The target is a DUF4926 domain-containing protein from cyanobacteria (Cyanophyceae). Its binding site combines a face of beta strands with a short helix and nearby loops.

Target sequence: MKTPQLLDTIAIVKPISIDRLSLMESEYEFNGTLPVGLVGTIVNIHEHNREIDYLVEFADSDGCEFAIAYLQASEFITLQYELTAA

Starting binder, a nanobody: QWQLVESGGGLVQAGGSLRLSCTASGHDLRYLTNGWYRQTAGNEREWVAAILINGRTKYADSVKGRFTISRDNAKNTVYLQMNSLKPEDTAVYYCAAGTRATPTDEEDYDYWGQGTPVTVSS

Folding the sequences together gives this model.
Amino acid sequence: MKTPQLLDTIAIVKPISIDRLSLMESEYEFNGTLPVGLVGTIVNIHEHNREIDYLVEFADSDGCEFAIAYLQASEFITLQYELTAA
Amino acid sequence: QWQLVESGGGLVQAGGSLRLSCTASGHDLRYLTNGWYRQTAGNEREWVAAILINGRTKYADSVKGRFTISRDNAKNTVYLQMNSLKPEDTAVYYCAAGTRATPTDEEDYDYWGQGTPVTVSS
Repeated sequence: MKTPQLLDTIAIVKPISIDRLSLMESEYEFNGTLPVGLVGTIVNIHEHNREIDYLVEFADSDGCEFAIAYLQASEFITLQYELTAA
Repeated sequence: QWQLVESGGGLVQAGGSLRLSCTASGHDLRYLTNGWYRQTAGNEREWVAAILINGRTKYADSVKGRFTISRDNAKNTVYLQMNSLKPEDTAVYYCAAGTRATPTDEEDYDYWGQGTPVTVSS
């Protein structure tokens, strides 16, 4: 069983609602969700009541951060392992 | 041992100012959304302000322009600067912290302080 770690690169495997995003700037307009396959980096790990949440930072194609959100392990896959669907 | 402790409440004249503090132990507030709520007797808690993980701030319409939330990561402390206070600001003020992105939803905050009373006299 793989355990996500700080600074791991991940890709989301399910759409993530805009309501989950902590850092939505008014200049970034999203149509309700972050898309499956969007890549981010784990920047913090938080455990509360036996639940583990991973703080993931997403950057645009220019490397500028546009969103940050806590995700559960079921919502992403670490890219240290190749995606099997390709 | 995770604690949020509020301080700085008290009695103040209308038009005056107070600065509330919320100091955390056990967790780093830098990686949490931090919020302030207030409650008057017999009413639901009302969201007041929040500071998101990236430092972006949000305010309830009733306090915009008068209240300022800030965070000092070195002291692991969140502040609420309350200026131009009105009698309707009288309430018990609660500090809260959580991992969720919706700063106005009370259910999304996992950690709560004990509350600090603020009374604004006319």

Numbering runs sequentially along each chain and follows no antibody scheme. The target's strands present H46, H48, L55, I68 and Y70, while its helix carries D19 and R20 and leads into a loop containing L21 to M24. Every structure and every verdict on binding here is a computational prediction, with nothing measured. Each mutant in this ranked series is made from the best design so far and compared with it.

## Position 33

Problem: True or false: T to V at position 33 boosts the binder's predicted affinity.

Solution: False; it stays about level. This CDR1 residue makes no steady contact with the target as either threonine or valine, so trading a hydroxyl for a methyl probably has little to act on. We keep the starting design.

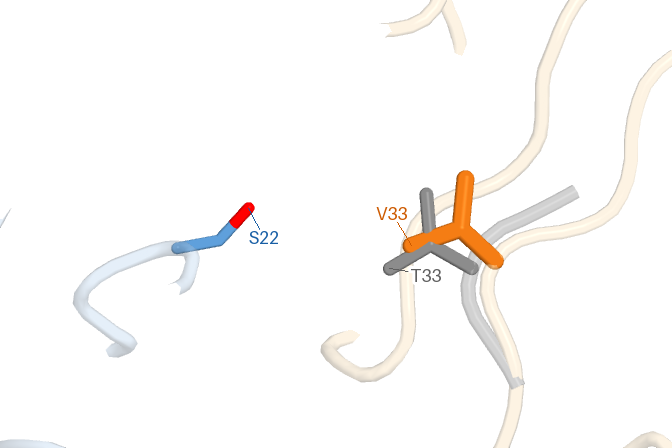
T to V at position 33 with target S22, showing the old side chain in gray, the new in orange and the target in blue. Each close-up shows one of several predicted models, with close polar atoms joined by dashes; the discussion ignores those that don't recur across predictions.

## Position 99

Problem: Could you say whether T to R at position 99 is favourable for binding?

Solution: It is predicted to be unfavourable. T99, in CDR3, rests against target H46 and Y70, whereas the mutant cannot be placed on the target with confidence. A long, charged arginine may not fit beside those rings. T99 stays.

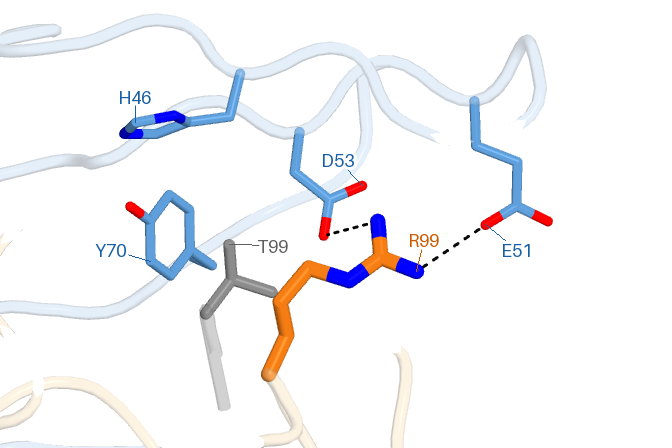
T to R at position 99, with target H46, E51, D53 and Y70.

## Positions 56 and 101

Problem: Say whether R to H at position 56, with A to V at position 101, hurts or helps binding.

Solution: Neither, by prediction. In CDR2, R56 hydrogen-bonds to the backbone of target M24, while histidine only grazes target L23. In CDR3, valine keeps alanine's packing against target R20 and L21 and adds S22. A loss and a gain may cancel, or both may be unimportant. Neither substitution is kept.

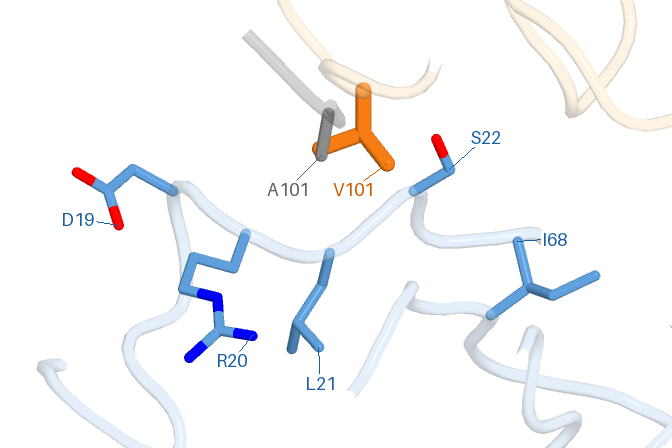
A to V at position 101, with target D19 to S22 and I68.

## Position 54

Problem: True or false: N to S at position 54 raises the computed affinity.

Solution: False; it is about the same. N54, in CDR2, only brushes target S22 and L23. With serine the binder shifts, and S54 makes backbone hydrogen bonds with target D19 and L21, also packing against D19 and forming a further hydrogen bond to it.

Binder H27 gains a hydrogen bond to target Y70, but binder Y31 and I53 lose their contacts with that ring, and Y31 moves from target N44 to S22 and I68. The new arrangement seems an even trade, and we leave it behind.

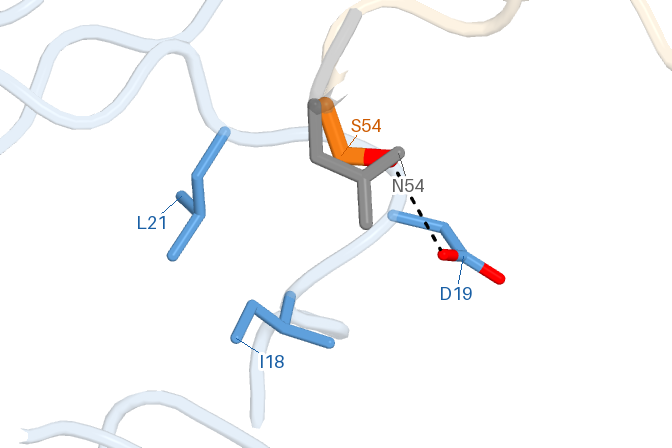
N to S at position 54, with the old binder laid onto the new pose beside target I18, D19 and L21.

## Positions 99 and 100

Problem: Is T to Y at position 99, with R to K at position 100, a favourable change?

Solution: No, predicted binding worsens. Beforehand, T99 lies against target H46 and Y70, and R100 sits near the like-charged target R20. Afterwards, no reliable pose emerges. Lysine preserves the charge, making bulky tyrosine the likelier culprit, though this pair cannot establish that. Both are dropped.

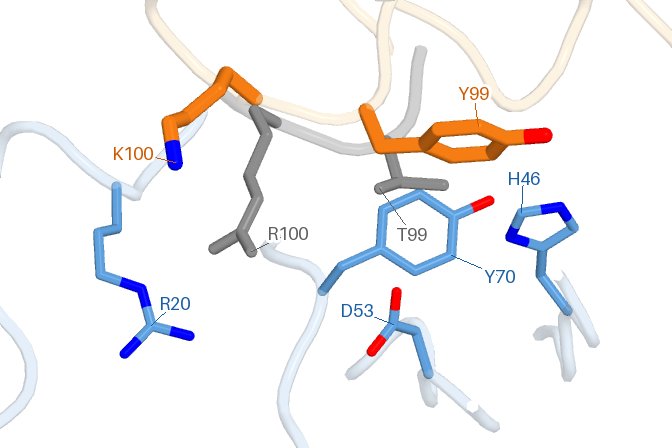
T to Y at position 99 and R to K at position 100, with target R20, H46, D53 and Y70.

## Position 100

Problem: Does R to F at position 100 hurt or help binding?

Solution: Neither, as modelled. The substitution removes a positive charge near target R20, but phenylalanine finds no lasting partner. Perhaps the repulsion is mild, as it often is between flexible side chains in water. R100 stays.

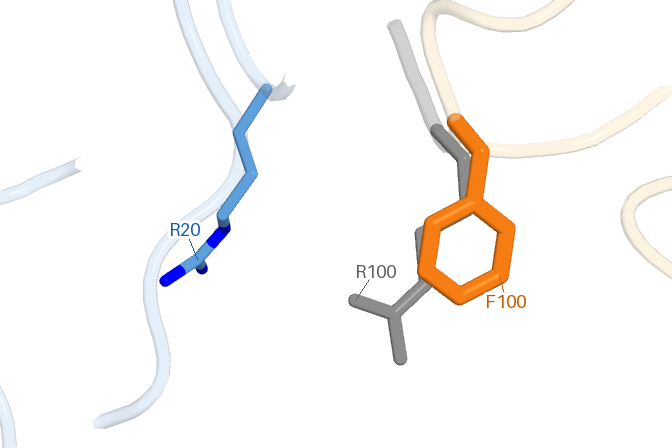
R to F at position 100, with target R20.

## Position 111

Problem: True or false: Y to Q at position 111 boosts the expected affinity.

Solution: False; it goes down. Y111, in CDR3, both packs against and hydrogen-bonds to target H46 and H48. With glutamine, the binder's placement becomes uncertain. Glutamine can form hydrogen bonds too, so the missing aromatic ring may be what matters. We keep tyrosine.

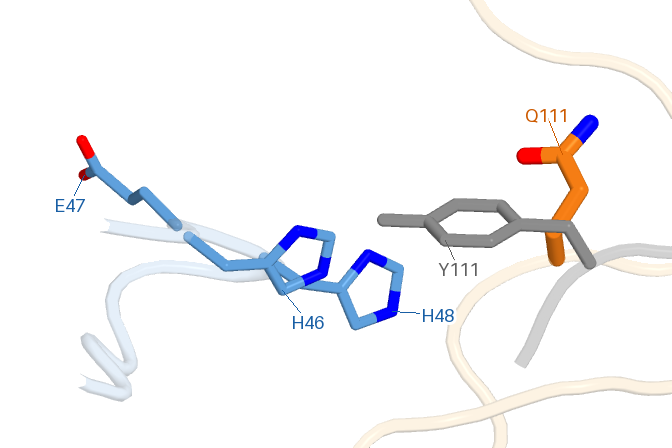
Y to Q at position 111, with target H46, E47 and H48.

## Positions 56 and 99

Problem: Would you call R to V at position 56, with T to H at position 99, favourable for binding?

Solution: No, the prediction is unfavourable. R56 bonds to the backbone of target M24 and T99 meets target H46 and Y70, but the mutant has no trustworthy pose to compare. Valine cannot make a side-chain hydrogen bond, and histidine again enlarges position 99. Either could contribute, and neither is kept.

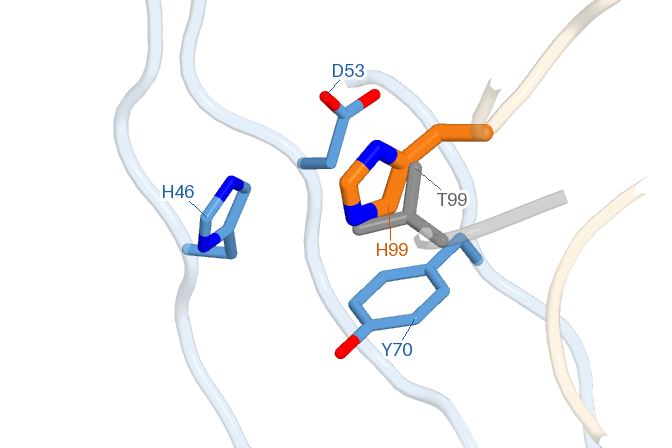
T to H at position 99, with target H46, D53 and Y70.

## Position 33 again

Problem: Say whether T to S at position 33 hurts or helps predicted binding.

Solution: Neither. Serine, like threonine, has no steady hold on the target. Elsewhere, binder H27 gains packing against target H46, while binder A101 loses it against target R20. Position 33 appears tolerant of small side chains, and the starting design remains the best design so far.

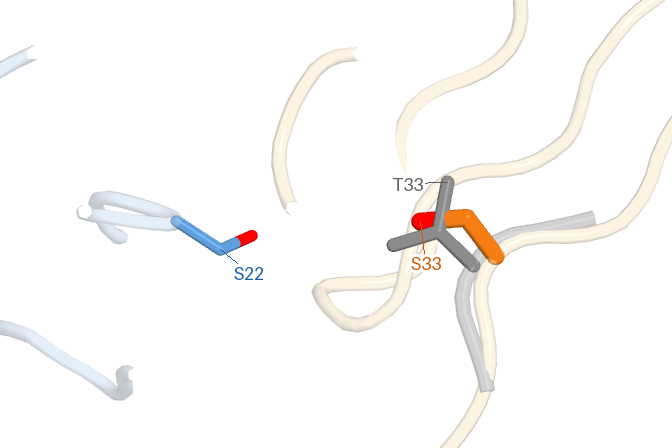
T to S at position 33, with target S22.

## Position 54 again

Problem: True or false: N to L at position 54 increases the modelled affinity.

Solution: True, it goes up. Where asparagine skims target S22 and L23, leucine settles against target L23, M24 and I68. These are all hydrophobic, so leucine plausibly buries a greasy patch that polar asparagine and serine cover poorly. This mutant becomes the best design so far.

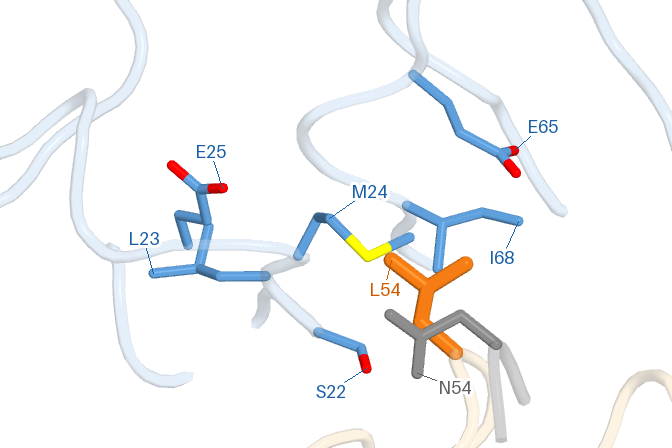
N to L at position 54, with target S22 to E25, E65 and I68.

## Position 102

Problem: Could you say whether T to A at position 102 is favourable for binding?

Solution: It is computed to be neutral. T102, in CDR3, makes only glancing contact with target D19 and L21, and alanine still grazes D19. There seems to be little to lose. We continue with L54 alone.

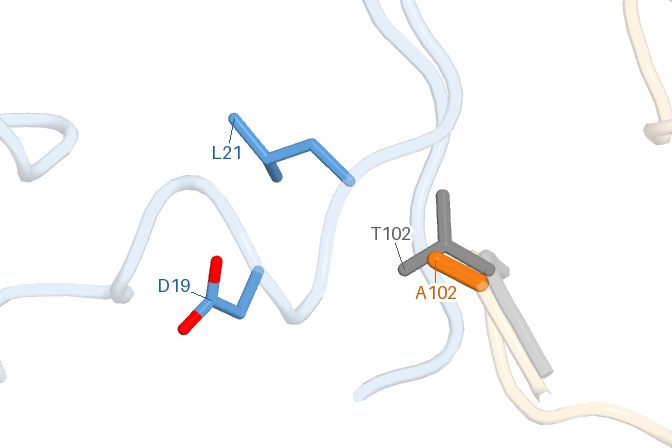
T to A at position 102, with target D19 and L21.

## Positions 102 and 105

Problem: Does T to N at position 102, with D to G at position 105, hurt or help?

Solution: It helps predicted binding. Asparagine turns threonine's faint contacts into hydrogen bonds with the backbone of target D19 and L21, and binder R56 gains packing against target E25. Position 105, also in CDR3, has no steady target contact before or after.

The new bonds are an attractive explanation, but glycine also removes a charge and may let the loop bend differently, so neither substitution earns sole credit. Both are carried forward.

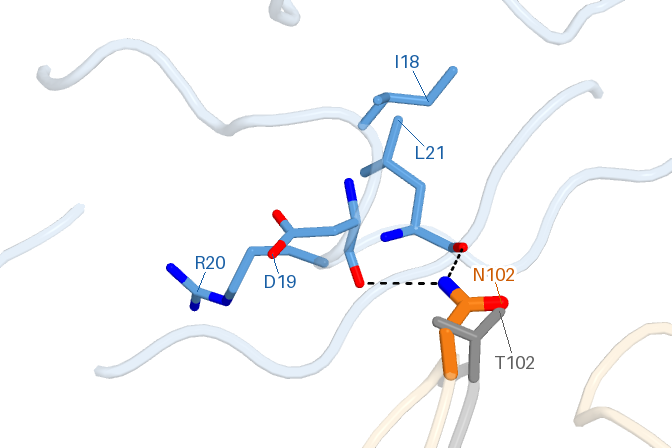
T to N at position 102, with target I18 to L21.

## Position 102 again

Problem: True or false: N to D at position 102 boosts predicted affinity.

Solution: False; it falls. The hydrogen bonds to the backbone of target D19 and L21 disappear, and nothing steady replaces them. Aspartate has nearly asparagine's shape, but cannot donate a hydrogen bond to a backbone carbonyl, and target D19 may repel it. This suggests that a donor matters here. N102 stays.

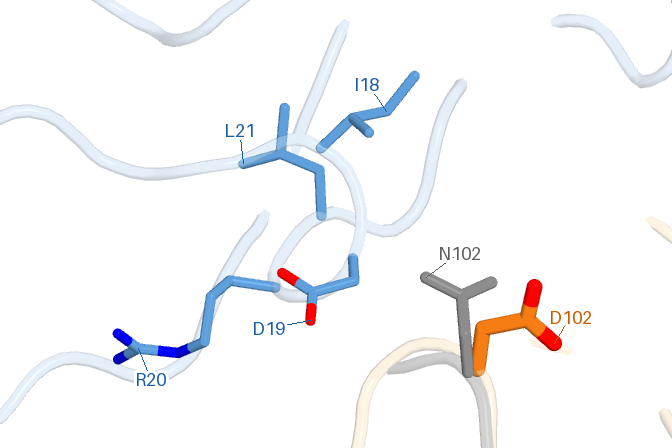
N to D at position 102, with target I18 to L21.

## Position 52

Problem: Is L to A at position 52 a favourable change for binding?

Solution: Yes, it is predicted to be favourable. This CDR2 residue hardly touches target S22 in either form, and neighbouring binder I53 loses its packing against target L55. The contacts do not explain the gain. A52 joins the best design so far.

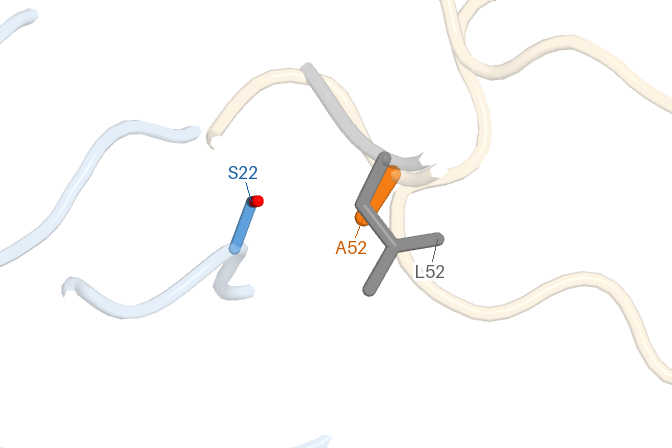
L to A at position 52, with target S22.

## Position 53

Problem: Say whether I to T at position 53 hurts or helps modelled binding.

Solution: It hurts, by a large margin. I53, in CDR2, presses against target I68 and Y70, while threonine reaches only I68. The smaller side chain probably leaves a gap beside the ring and brings a hydroxyl into nonpolar surroundings. We keep isoleucine.

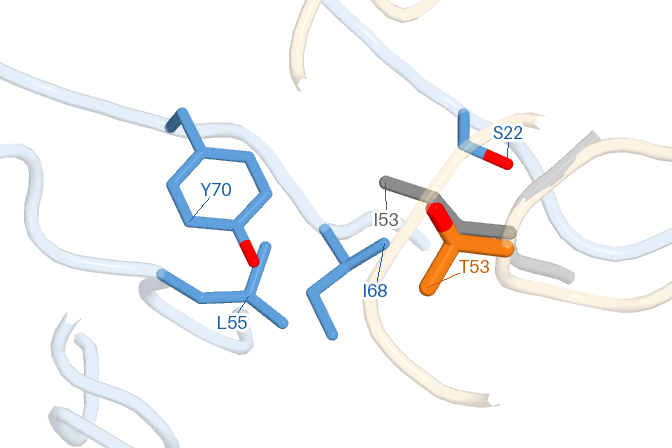
I to T at position 53, with target S22, L55, I68 and Y70.

## Position 110

Problem: True or false: D to G at position 110 raises the computed affinity.

Solution: False; it drops. D110, in CDR3, leans on target H48, which glycine scarcely reaches. Losing the side chain likely costs that packing and may loosen the loop beside binder Y111. D110 stays.

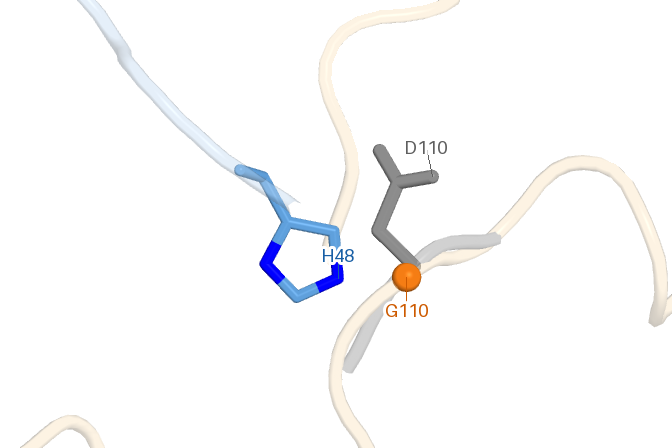
D to G at position 110, with target H48.

## What the target wants

The best design overall ranks far above the start in predicted binding and has a confidently modelled interface. It carries L to A at position 52, N to L at position 54, T to N at position 102 and D to G at position 105.

Final sequence: QWQLVESGGGLVQAGGSLRLSCTASGHDLRYLTNGWYRQTAGNEREWVAAIAILGRTKYADSVKGRFTISRDNAKNTVYLQMNSLKPEDTAVYYCAAGTRANPTGEEDYDYWGQGTPVTVSS

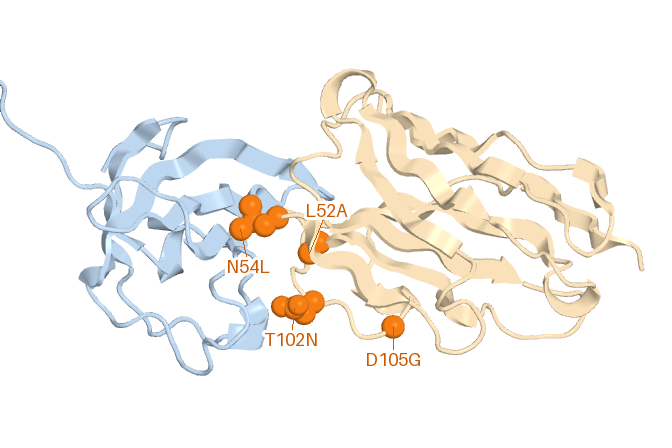
The whole final complex, with the target in pale blue, the binder in pale orange and side chains that differ from the start as orange spheres.

In CDR2, the predictions favour hydrophobic side chains at positions 53 and 54. I53 covers target I68 and Y70, while L54 lies against target S22, L23, M24, E65, A67 and I68, with a backbone hydrogen bond to S22. Beside them, alanine is preferred to leucine at position 52. In CDR1, Y31 packs against target N44 and L55 and makes a backbone hydrogen bond to Y70, though no mutant tests it.

In CDR3, they favour a compact threonine at position 99 against target H46 and Y70, and a neutral hydrogen-bond donor at position 102 for the backbone of target D19 and L21. They also favour keeping D110 against target H48 and aromatic Y111 against target H46 and H48. Binder positions 33 and 100 tolerate the substitutions tried.

The predictions argue against bulk at position 99, a small polar residue at 53, a negative charge at 102, and removing the side chain at 110 or the ring at 111.